# A nanobody against a bacterial NIPSNAP family protein

The surface covered by this nanobody ran from a helical face of the target, a bacterial NIPSNAP family protein, across a short loop and onto a strand. It offered aromatic rings and small alanine side chains, with charged residues nearby.

Target sequence: MTMLCIIRYEIDPFQRDAFKHYAEQWGRIIPRCGGHLVGYFLPWQGTNYVGWGLIALESLSAYETYQERLRQDPDAQKNFAFAHEKRFISKEERNFVEVVDGTFDIPAMKP

Starting nanobody: QVQLQESGGGLVQAGGSLRLSCAAAGRTSGLNSMGWFRQAPGKEREFVGTMFEGSGLTYYADSVKGRFIISRDNAKNTVYLQMNSLKPEDTAVYYCAASRRFYLKEEDVAYWGQGTQVTVSS

Backbone model:
């Protein structure tokens, strides 16, 4: 069963660039730890402070293995410390949702 | 509702080690961070360290970094604080804390444990 971890971030709008940097680091770290990163998304229109991170999962056991690899990754530790030192995340909400078959098929959007 | 129960406090000689446990009971979904604060007599309660639920990553106060280690047993719903190379200045009541926020800040703590005394003799 394909699942999606949807992370809603409330961020300090004066530190948008710090959140962008944080997301760029996860862009490299998550895949090498076995996560299937769909993407990170910055606020565009609507709010100036809501961002998103979306990670696809094959199973809860895959999620647990992924978390263990993150704990051991030195760059994950640094990125986590960066967030604590800069304090640009005011809130993070994690939701796990079931993907409806046939509706999660985004072709590669490489220009 | 979440209830936090600390155990493992006691008296230990300087240079020694002690492991605190924090068992969480109730519905723990929605908690984003768990960790530890401490309060020495006549002092303000201070942050010790936190573990983020989403990743298992940890962050520590400078005064304990390298000496204290937070870990978790998912099967027992328990978070631990391994305290090594203890100093008399580590003497305090240690509190387990949980928050729905990314950072474990005192003002954002949703649930507190009752506290456990740690005394480090010189």
């Amino acid at each position: 069963m394909t699942m999606l971890c949807i992370i809603r971030y409330e961020i300090d709008p004066f530190q948008r660039d710090a959140f962008k940097h944080y997301a760029e680091q996860w862009g490299r770290i998550i895949p090498r730890c076995g996560g299937h990163l769909v993407g990170y998304f910055l606020p565009w229109q609507g709010t100036n402070y809501v961002g998103w991170g979306l990670i696809a999962l094959e199973s809860l056991s895959a999620y647990e293995t992924y978390q263990e690899r993150l704990r051991q990754d030195p760059d994950a530790q640094k990125n986590f410390a960066f967030a604590h030192e800069k304090r640009f995340i005011s809130k993070e909400e994690r939701n796990f949702v079931e993907v409806v078959d046939g509706t999660f098929d985004i072709p590669a959007m490489k220009p | 509702q979440v209830q936090l129960q600390e155990s493992g406090g006691g008296l230990v000689q300087a240079g020694g080690s002690l492991r605190l446990s924090c068992a969480a009971a109730g519905r723990t979904s929605g908690l984003n961070s768990m960790g530890w604060f401490r309060q020495a007599p006549g002092k303000e309660r201070e942050f010790v360290g936190t573990m983020f639920e989403g990743s298992g990553l940890t962050y520590y106060a400078d005064s304990v970094k390298g000496r204290f280690i937070i870990s978790r047993d998912n099967a027992k719903n328990t978070v631990y604080l391994q305290m090594n190379s203890l100093k008399p200045e580590d003497t305090a009541v240690y509190y387990c804390a949980a928050s729905r926020r990314f950072y474990l800040k005192e003002e954002d703590v949703a649930y507190w444990g009752q506290g456990t005394q740690v005394t480090v003799s010189s």

All structures and outcomes here were computed, and none was measured in an assay. Residues are numbered sequentially along each chain, without an antibody numbering scheme.

The binder approached mainly through two of its binding loops, CDR2 and CDR3. Each trial was compared with the baseline, meaning the best design up to that point, and its mutations were carried forward only if they improved on it. All mutations were in the binder.

## CDR2 and the helical face

The first trial put arginine in place of Ser55, which only grazed target Gln67, Leu70 and Arg71. The prediction classed this mutation as affinity-reducing. No reliable pose emerged, but a long, positive side chain may have been unwelcome so near target Arg71.

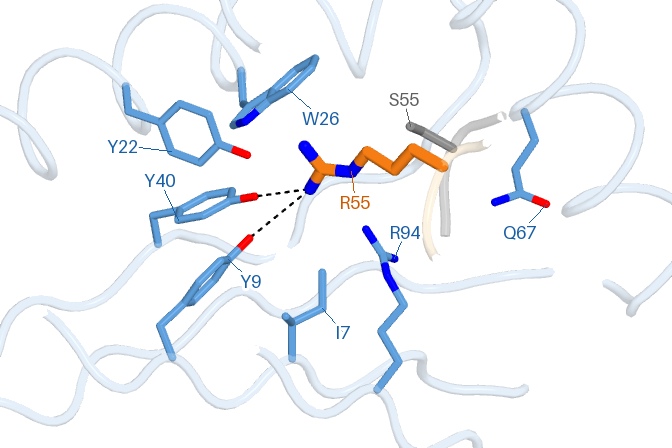
Arginine (orange) in place of Ser55 (gray), with target residues in blue, including Tyr22, Trp26 and Gln67. The close-ups each come from a single predicted structure, whose polar contacts are dashed; the text follows the consensus of the predictions, so the two can differ.

Next came methionine in place of both Leu57 and Phe102. The leucine had rested against target Ala76, Gln77 and Phe80, and the phenylalanine against target Phe80, Ala83, His84, Ile89 and Glu92. Given these mutations, the model expected diminished binding. The pose was uncertain, and although flexible methionines may have fitted less snugly, neither could be blamed individually.

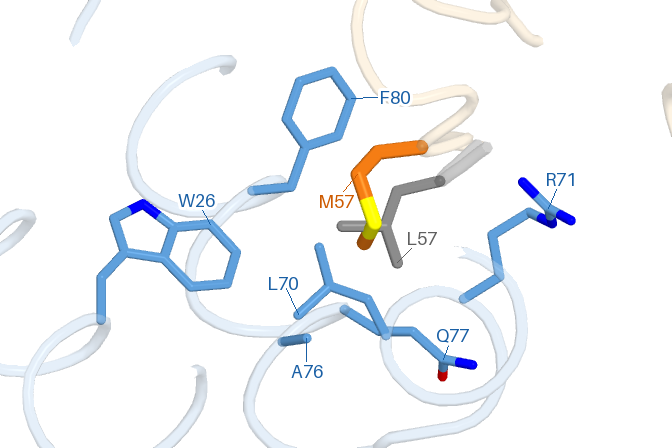
Methionine in place of Leu57, with target Trp26, Ala76, Gln77 and Phe80.

With serine in place of Leu57 alone, at the same helical patch, the binder's predicted hold loosened. The model could not place this variant with confidence. A small polar side chain probably could not replace the nonpolar surface that leucine buried.

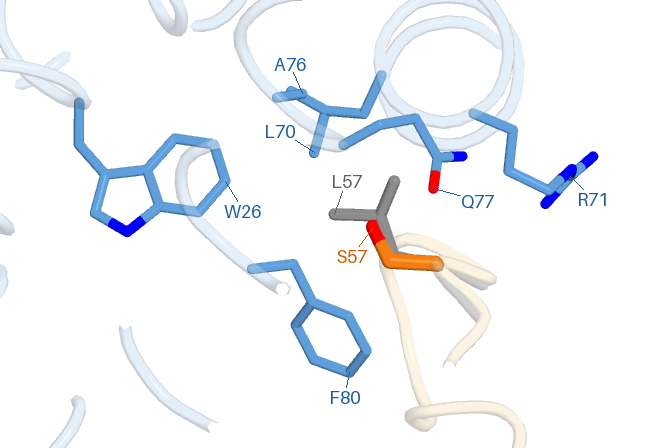
Serine in place of Leu57, overlaid on the baseline pose, with target Ala76, Gln77 and Phe80.

The next trial put glutamine in place of Gly54, whose backbone hydrogen-bonded to target Tyr63 and Gln67. In predicted binding, this was neither a gain nor a loss, so glycine stayed. The glutamine kept the backbone bond to target Gln67, bonded to Tyr63 and lay against Arg94. The cost of ordering a flexible side chain may have offset the added contact.

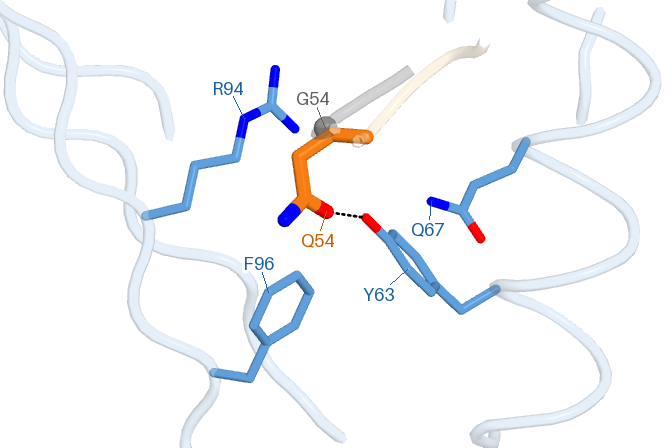
Glutamine in place of Gly54, with target Tyr63, Gln67 and Arg94.

## Both loops around target Phe80 and His84

Tryptophan was then tried in place of Phe102, which lay among target Phe80, Ala83, His84, Ile89 and Glu92. The complex was predicted to form less readily. No dependable structure resulted, though the double ring was plausibly too large for a site bordered by so many residues.

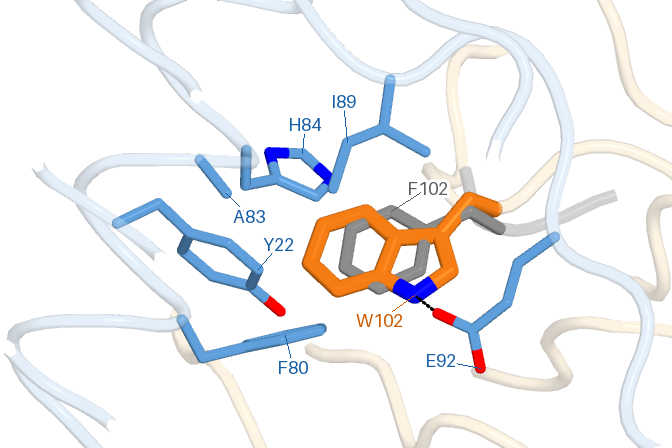
Tryptophan in place of Phe102, with target Phe80, Ala83, His84 and Ile89.

A paired trial put glutamate in place of Arg100, which had no consistent partner, and isoleucine in place of Tyr103. The tyrosine had hydrogen-bonded to the target backbone at Ala83, Phe88 and Ile89, and also touched His84 and Arg87. Carrying both mutations, the binder made a weaker computed interaction than the baseline. Its placement was unresolved, and the two effects could not be separated.

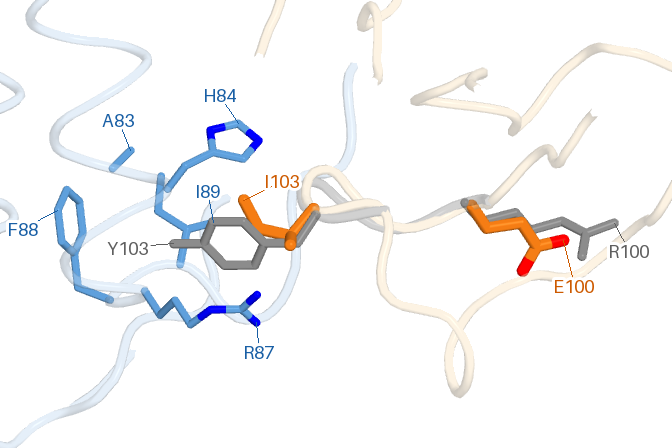
Isoleucine in place of Tyr103 and glutamate in place of Arg100, overlaid on the baseline pose, with target His84, Arg87 and Ile89.

Another pair put tyrosine in place of Gly54, by target Tyr63 and Gln67, and isoleucine in place of Leu57, by target Ala76, Gln77 and Phe80. The computed classification was affinity-reducing, and no clear pose was found. Either the ring's bulk or isoleucine's branching close to the backbone could have disturbed CDR2.

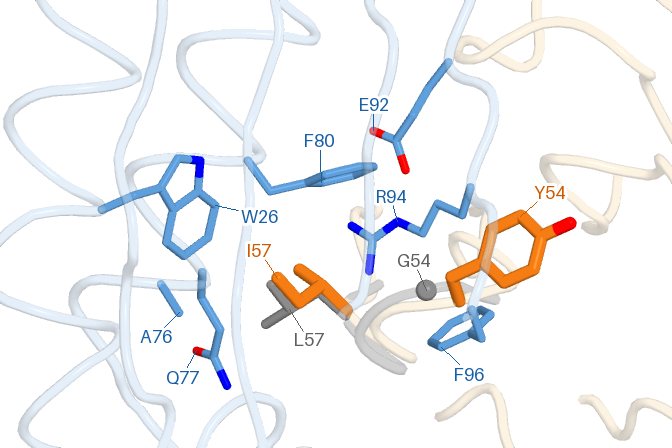
Isoleucine in place of Leu57 and tyrosine in place of Gly54, with target Trp26, Phe80 and Arg94.

Given tryptophan in place of Tyr103, which bonded to the backbone around the target's loop, the model expected diminished binding. It settled on no convincing arrangement. Tryptophan is larger and lacks the hydroxyl, so it may have lost those bonds while offering nothing in return.

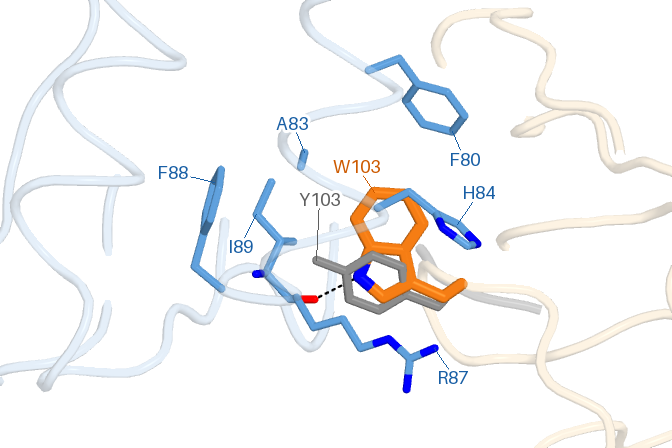
Tryptophan in place of Tyr103, with target Ala83, His84, Arg87 and Phe88.

With tryptophan in place of Phe52, which leaned on target Phe80 and Glu92, the modelled hold was unchanged, and phenylalanine stayed. The new ring kept both contacts and added a hydrogen bond to target Glu92. Such a bond can gain little when it merely replaces bonds to water.

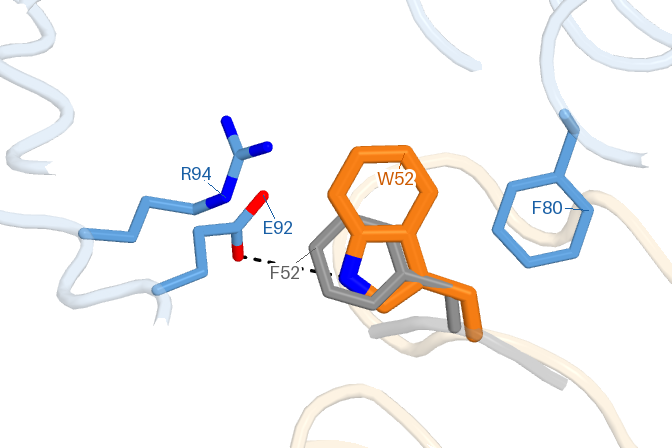
Tryptophan in place of Phe52, with target Phe80, Glu92 and Arg94.

The following trial combined tyrosine in place of Leu57, beside target Gln77 and Phe80, with leucine in place of Tyr103, beside target His84 and Arg87. For predicted binding, this was a step backward from the baseline. Without a trustworthy pose, crowding at the first site and lost hydrogen bonds at the second both remained possible.

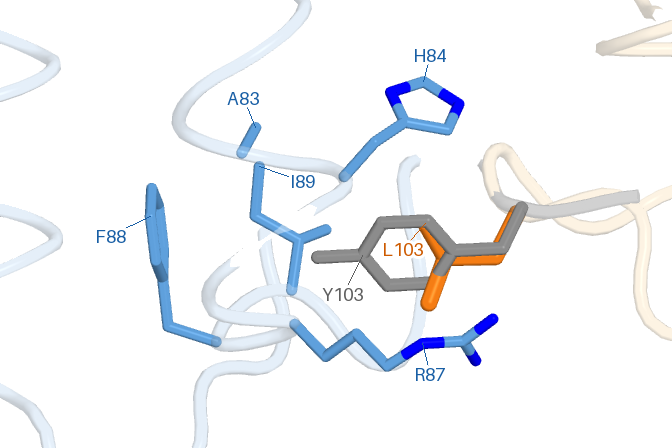
Leucine in place of Tyr103, overlaid on the baseline pose, with target His84, Arg87 and Ile89.

## CDR3 along the target's loop and strand

Aspartate was tried next in place of Tyr103, removing the ring that touched target Ala83, His84, Arg87 and Ile89. The complex was predicted to form far more readily, and this design became the baseline. Asp103 lay against target His84 and made a salt bridge with Arg87, a charge pairing that probably outweighed the lost tyrosine bonds.

Changes elsewhere may also have contributed. The backbone of binder Ser55 bonded to target Arg71, binder Leu57 reached target Leu70, and binder Tyr59 bonded to target Glu85. Meanwhile, binder Gly54 lost both backbone bonds, and binder Phe102 left target His84.

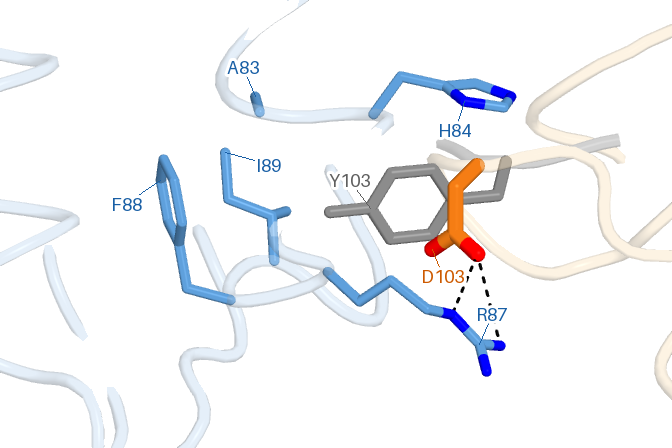
Aspartate in place of Tyr103, with target His84, Arg87 and Ile89.

Asparagine then went in place of Phe102, which now touched target Phe80, Ala83 and Ile89 and shared a backbone hydrogen bond with Ser90. Carrying it, the binder made a far weaker predicted interaction. Asn102 bonded to target Glu92, but the ring's contacts vanished. Binder Asn32 also lost its bond to the backbone of target Glu92, and binder Leu57 its contact with target Trp26, suggesting that the ring had steadied the wider interface.

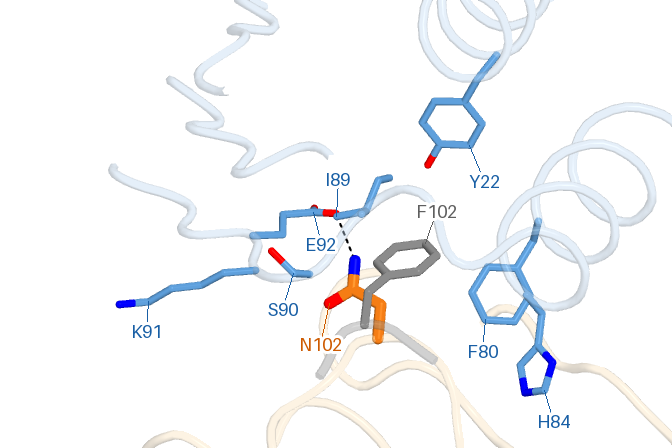
Asparagine in place of Phe102, with target Phe80, Ile89, Ser90 and Glu92.

Leucine in place of Arg100, which only brushed target Ser90 and Lys91, was classed by the model as strongly affinity-reducing. No reliable pose remained. Such slight contacts did not explain the loss, although a nonpolar residue here might have altered the shape of CDR3.

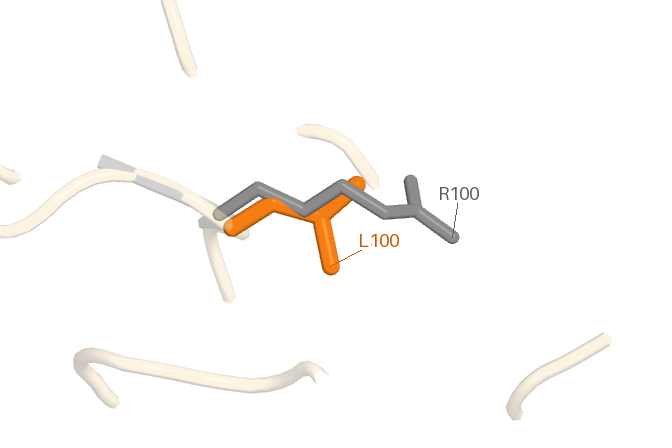
Leucine in place of Arg100, overlaid on the baseline pose, with no target residue near enough to draw.

## The flanks of CDR2 and CDR3

The next trial paired leucine in place of Tyr59 with glutamate in place of Arg100. The tyrosine had covered target Phe80, Ala81, His84 and Glu85, bonding to the last, while the arginine skimmed target Ser90 and Lys91. Given both mutations, the model expected improved binding, and they joined Asp103 in the baseline.

Leu59 kept the contacts with target Phe80, Ala81 and His84 but gave up Glu85, and Glu100 remained peripheral. Leucine may have fitted the helix better, or glutamate may have suited the positive charge of target Lys91. Neither was tested alone.

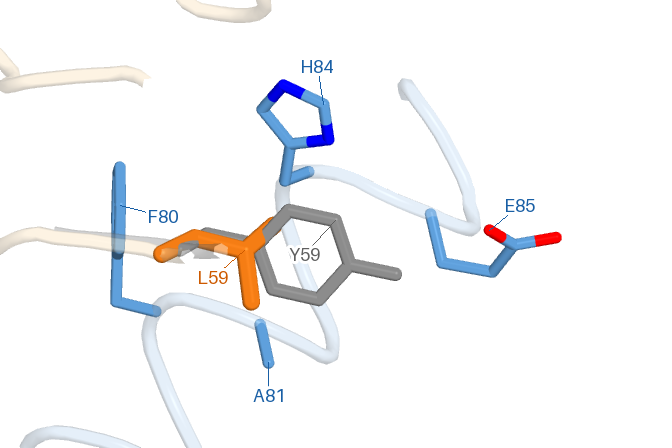
Leucine in place of Tyr59, with target Phe80, Ala81, His84 and Glu85.

With arginine in place of Leu59, which sat on target Phe80, Ala81 and His84, the predicted hold loosened greatly. The binder's position became uncertain. Burying a charge against this largely nonpolar patch was probably costly.

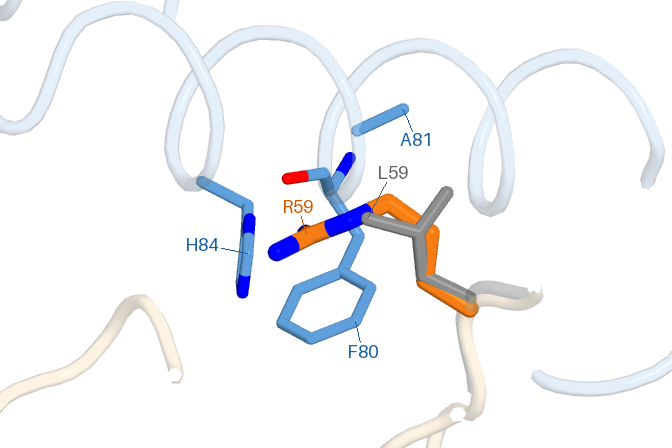
Arginine in place of Leu59, overlaid on the baseline pose, with target Phe80, Ala81 and His84.

Asparagine in place of Gly56, which grazed target Arg71, came together with serine in place of Asp103, the salt-bridge partner of target Arg87. In computed binding, this was a large step backward. Asn56 still made little contact, and Ser103 scarcely reached target His84 and Arg87. Binder Lys105 met target Glu85, while binder Phe52 lost target Phe80. The missing salt bridge was a likely cause, though replacing a flexible glycine could also have mattered.

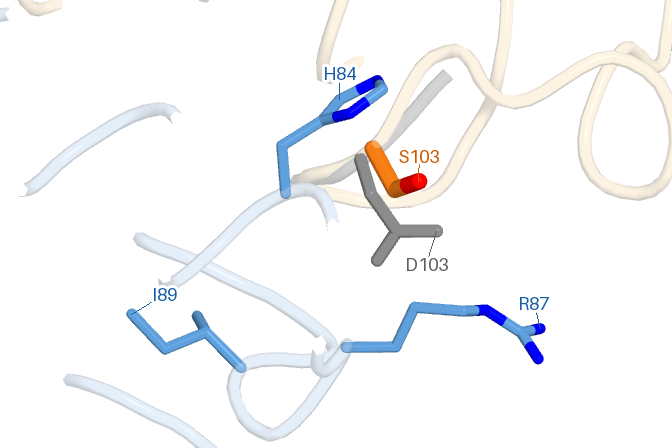
Serine in place of Asp103, with target His84, Arg87 and Ile89.

Tyrosine went in place of Glu100, at the fringe of target Ser90 and Lys91. The modelled complex formed less readily. Tyrosine touched those residues just as lightly, so direct contacts gave no explanation, but a longer-range charge attraction may have been lost.

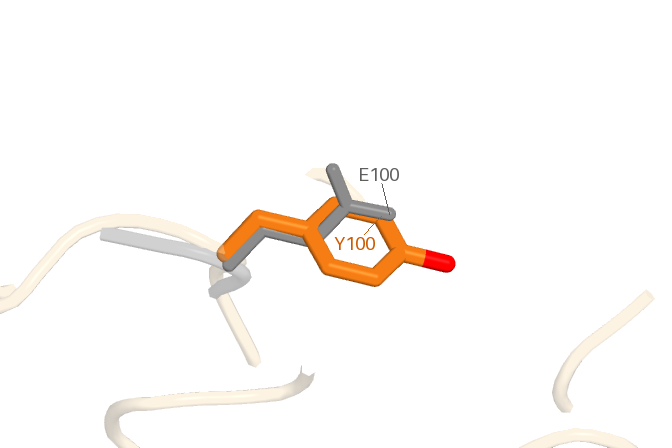
Tyrosine in place of Glu100, with no target residue near enough to draw.

Asparagine was tried in place of Phe52, whose ring lay against target Phe80 and Glu92. Carrying it, the binder made a stronger predicted interaction than the baseline, and the mutation was kept. Asn52 retained only the contact with target Phe80, while binder Asn32 now settled against target Glu92. A smaller polar residue may have suited that charged neighbour better than either ring.

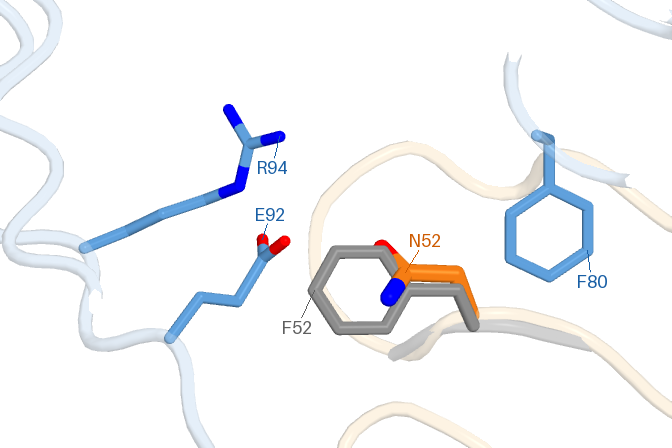
Asparagine in place of Phe52, with target Phe80, Glu92 and Arg94.

## The whole interface

The best design overall carried Asn52, Leu59, Glu100 and Asp103. It was predicted to bind far better than the starting nanobody, with a confidently modelled interface.

Final nanobody: QVQLQESGGGLVQAGGSLRLSCAAAGRTSGLNSMGWFRQAPGKEREFVGTMNEGSGLTLYADSVKGRFIISRDNAKNTVYLQMNSLKPEDTAVYYCAASERFDLKEEDVAYWGQGTQVTVSS

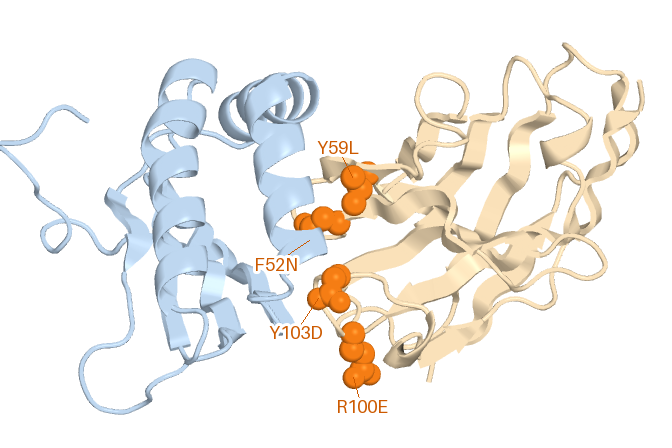
The final complex, with the target in pale blue, the binder in pale orange and the mutated side chains as orange spheres.

The predictions favored a well-fitted nonpolar core around target Phe80, built from binder Leu57, Phe102 and an uncharged residue such as leucine at position 59. Binder position 52 needed no ring and did best with asparagine. Along the strand, binder Asn32 and Phe102 supplied hydrogen bonds to the target backbone at Glu92 and Ser90, respectively.

Beside this core, the predictions favored negative charge facing target Arg87. Aspartate at binder position 103 gave the largest gain, and binder Glu107 and Asp108 also formed salt bridges with that arginine in the final model. At binder position 100, glutamate was preferred to tyrosine, and arginine to leucine.

The binder changes to avoid, by these predictions, were arginine at positions 55 or 59, small polar residues at 57 or 102, and tryptophan at 102 or 103. Extra contacts from larger residues at 52 and 54 brought no predicted benefit.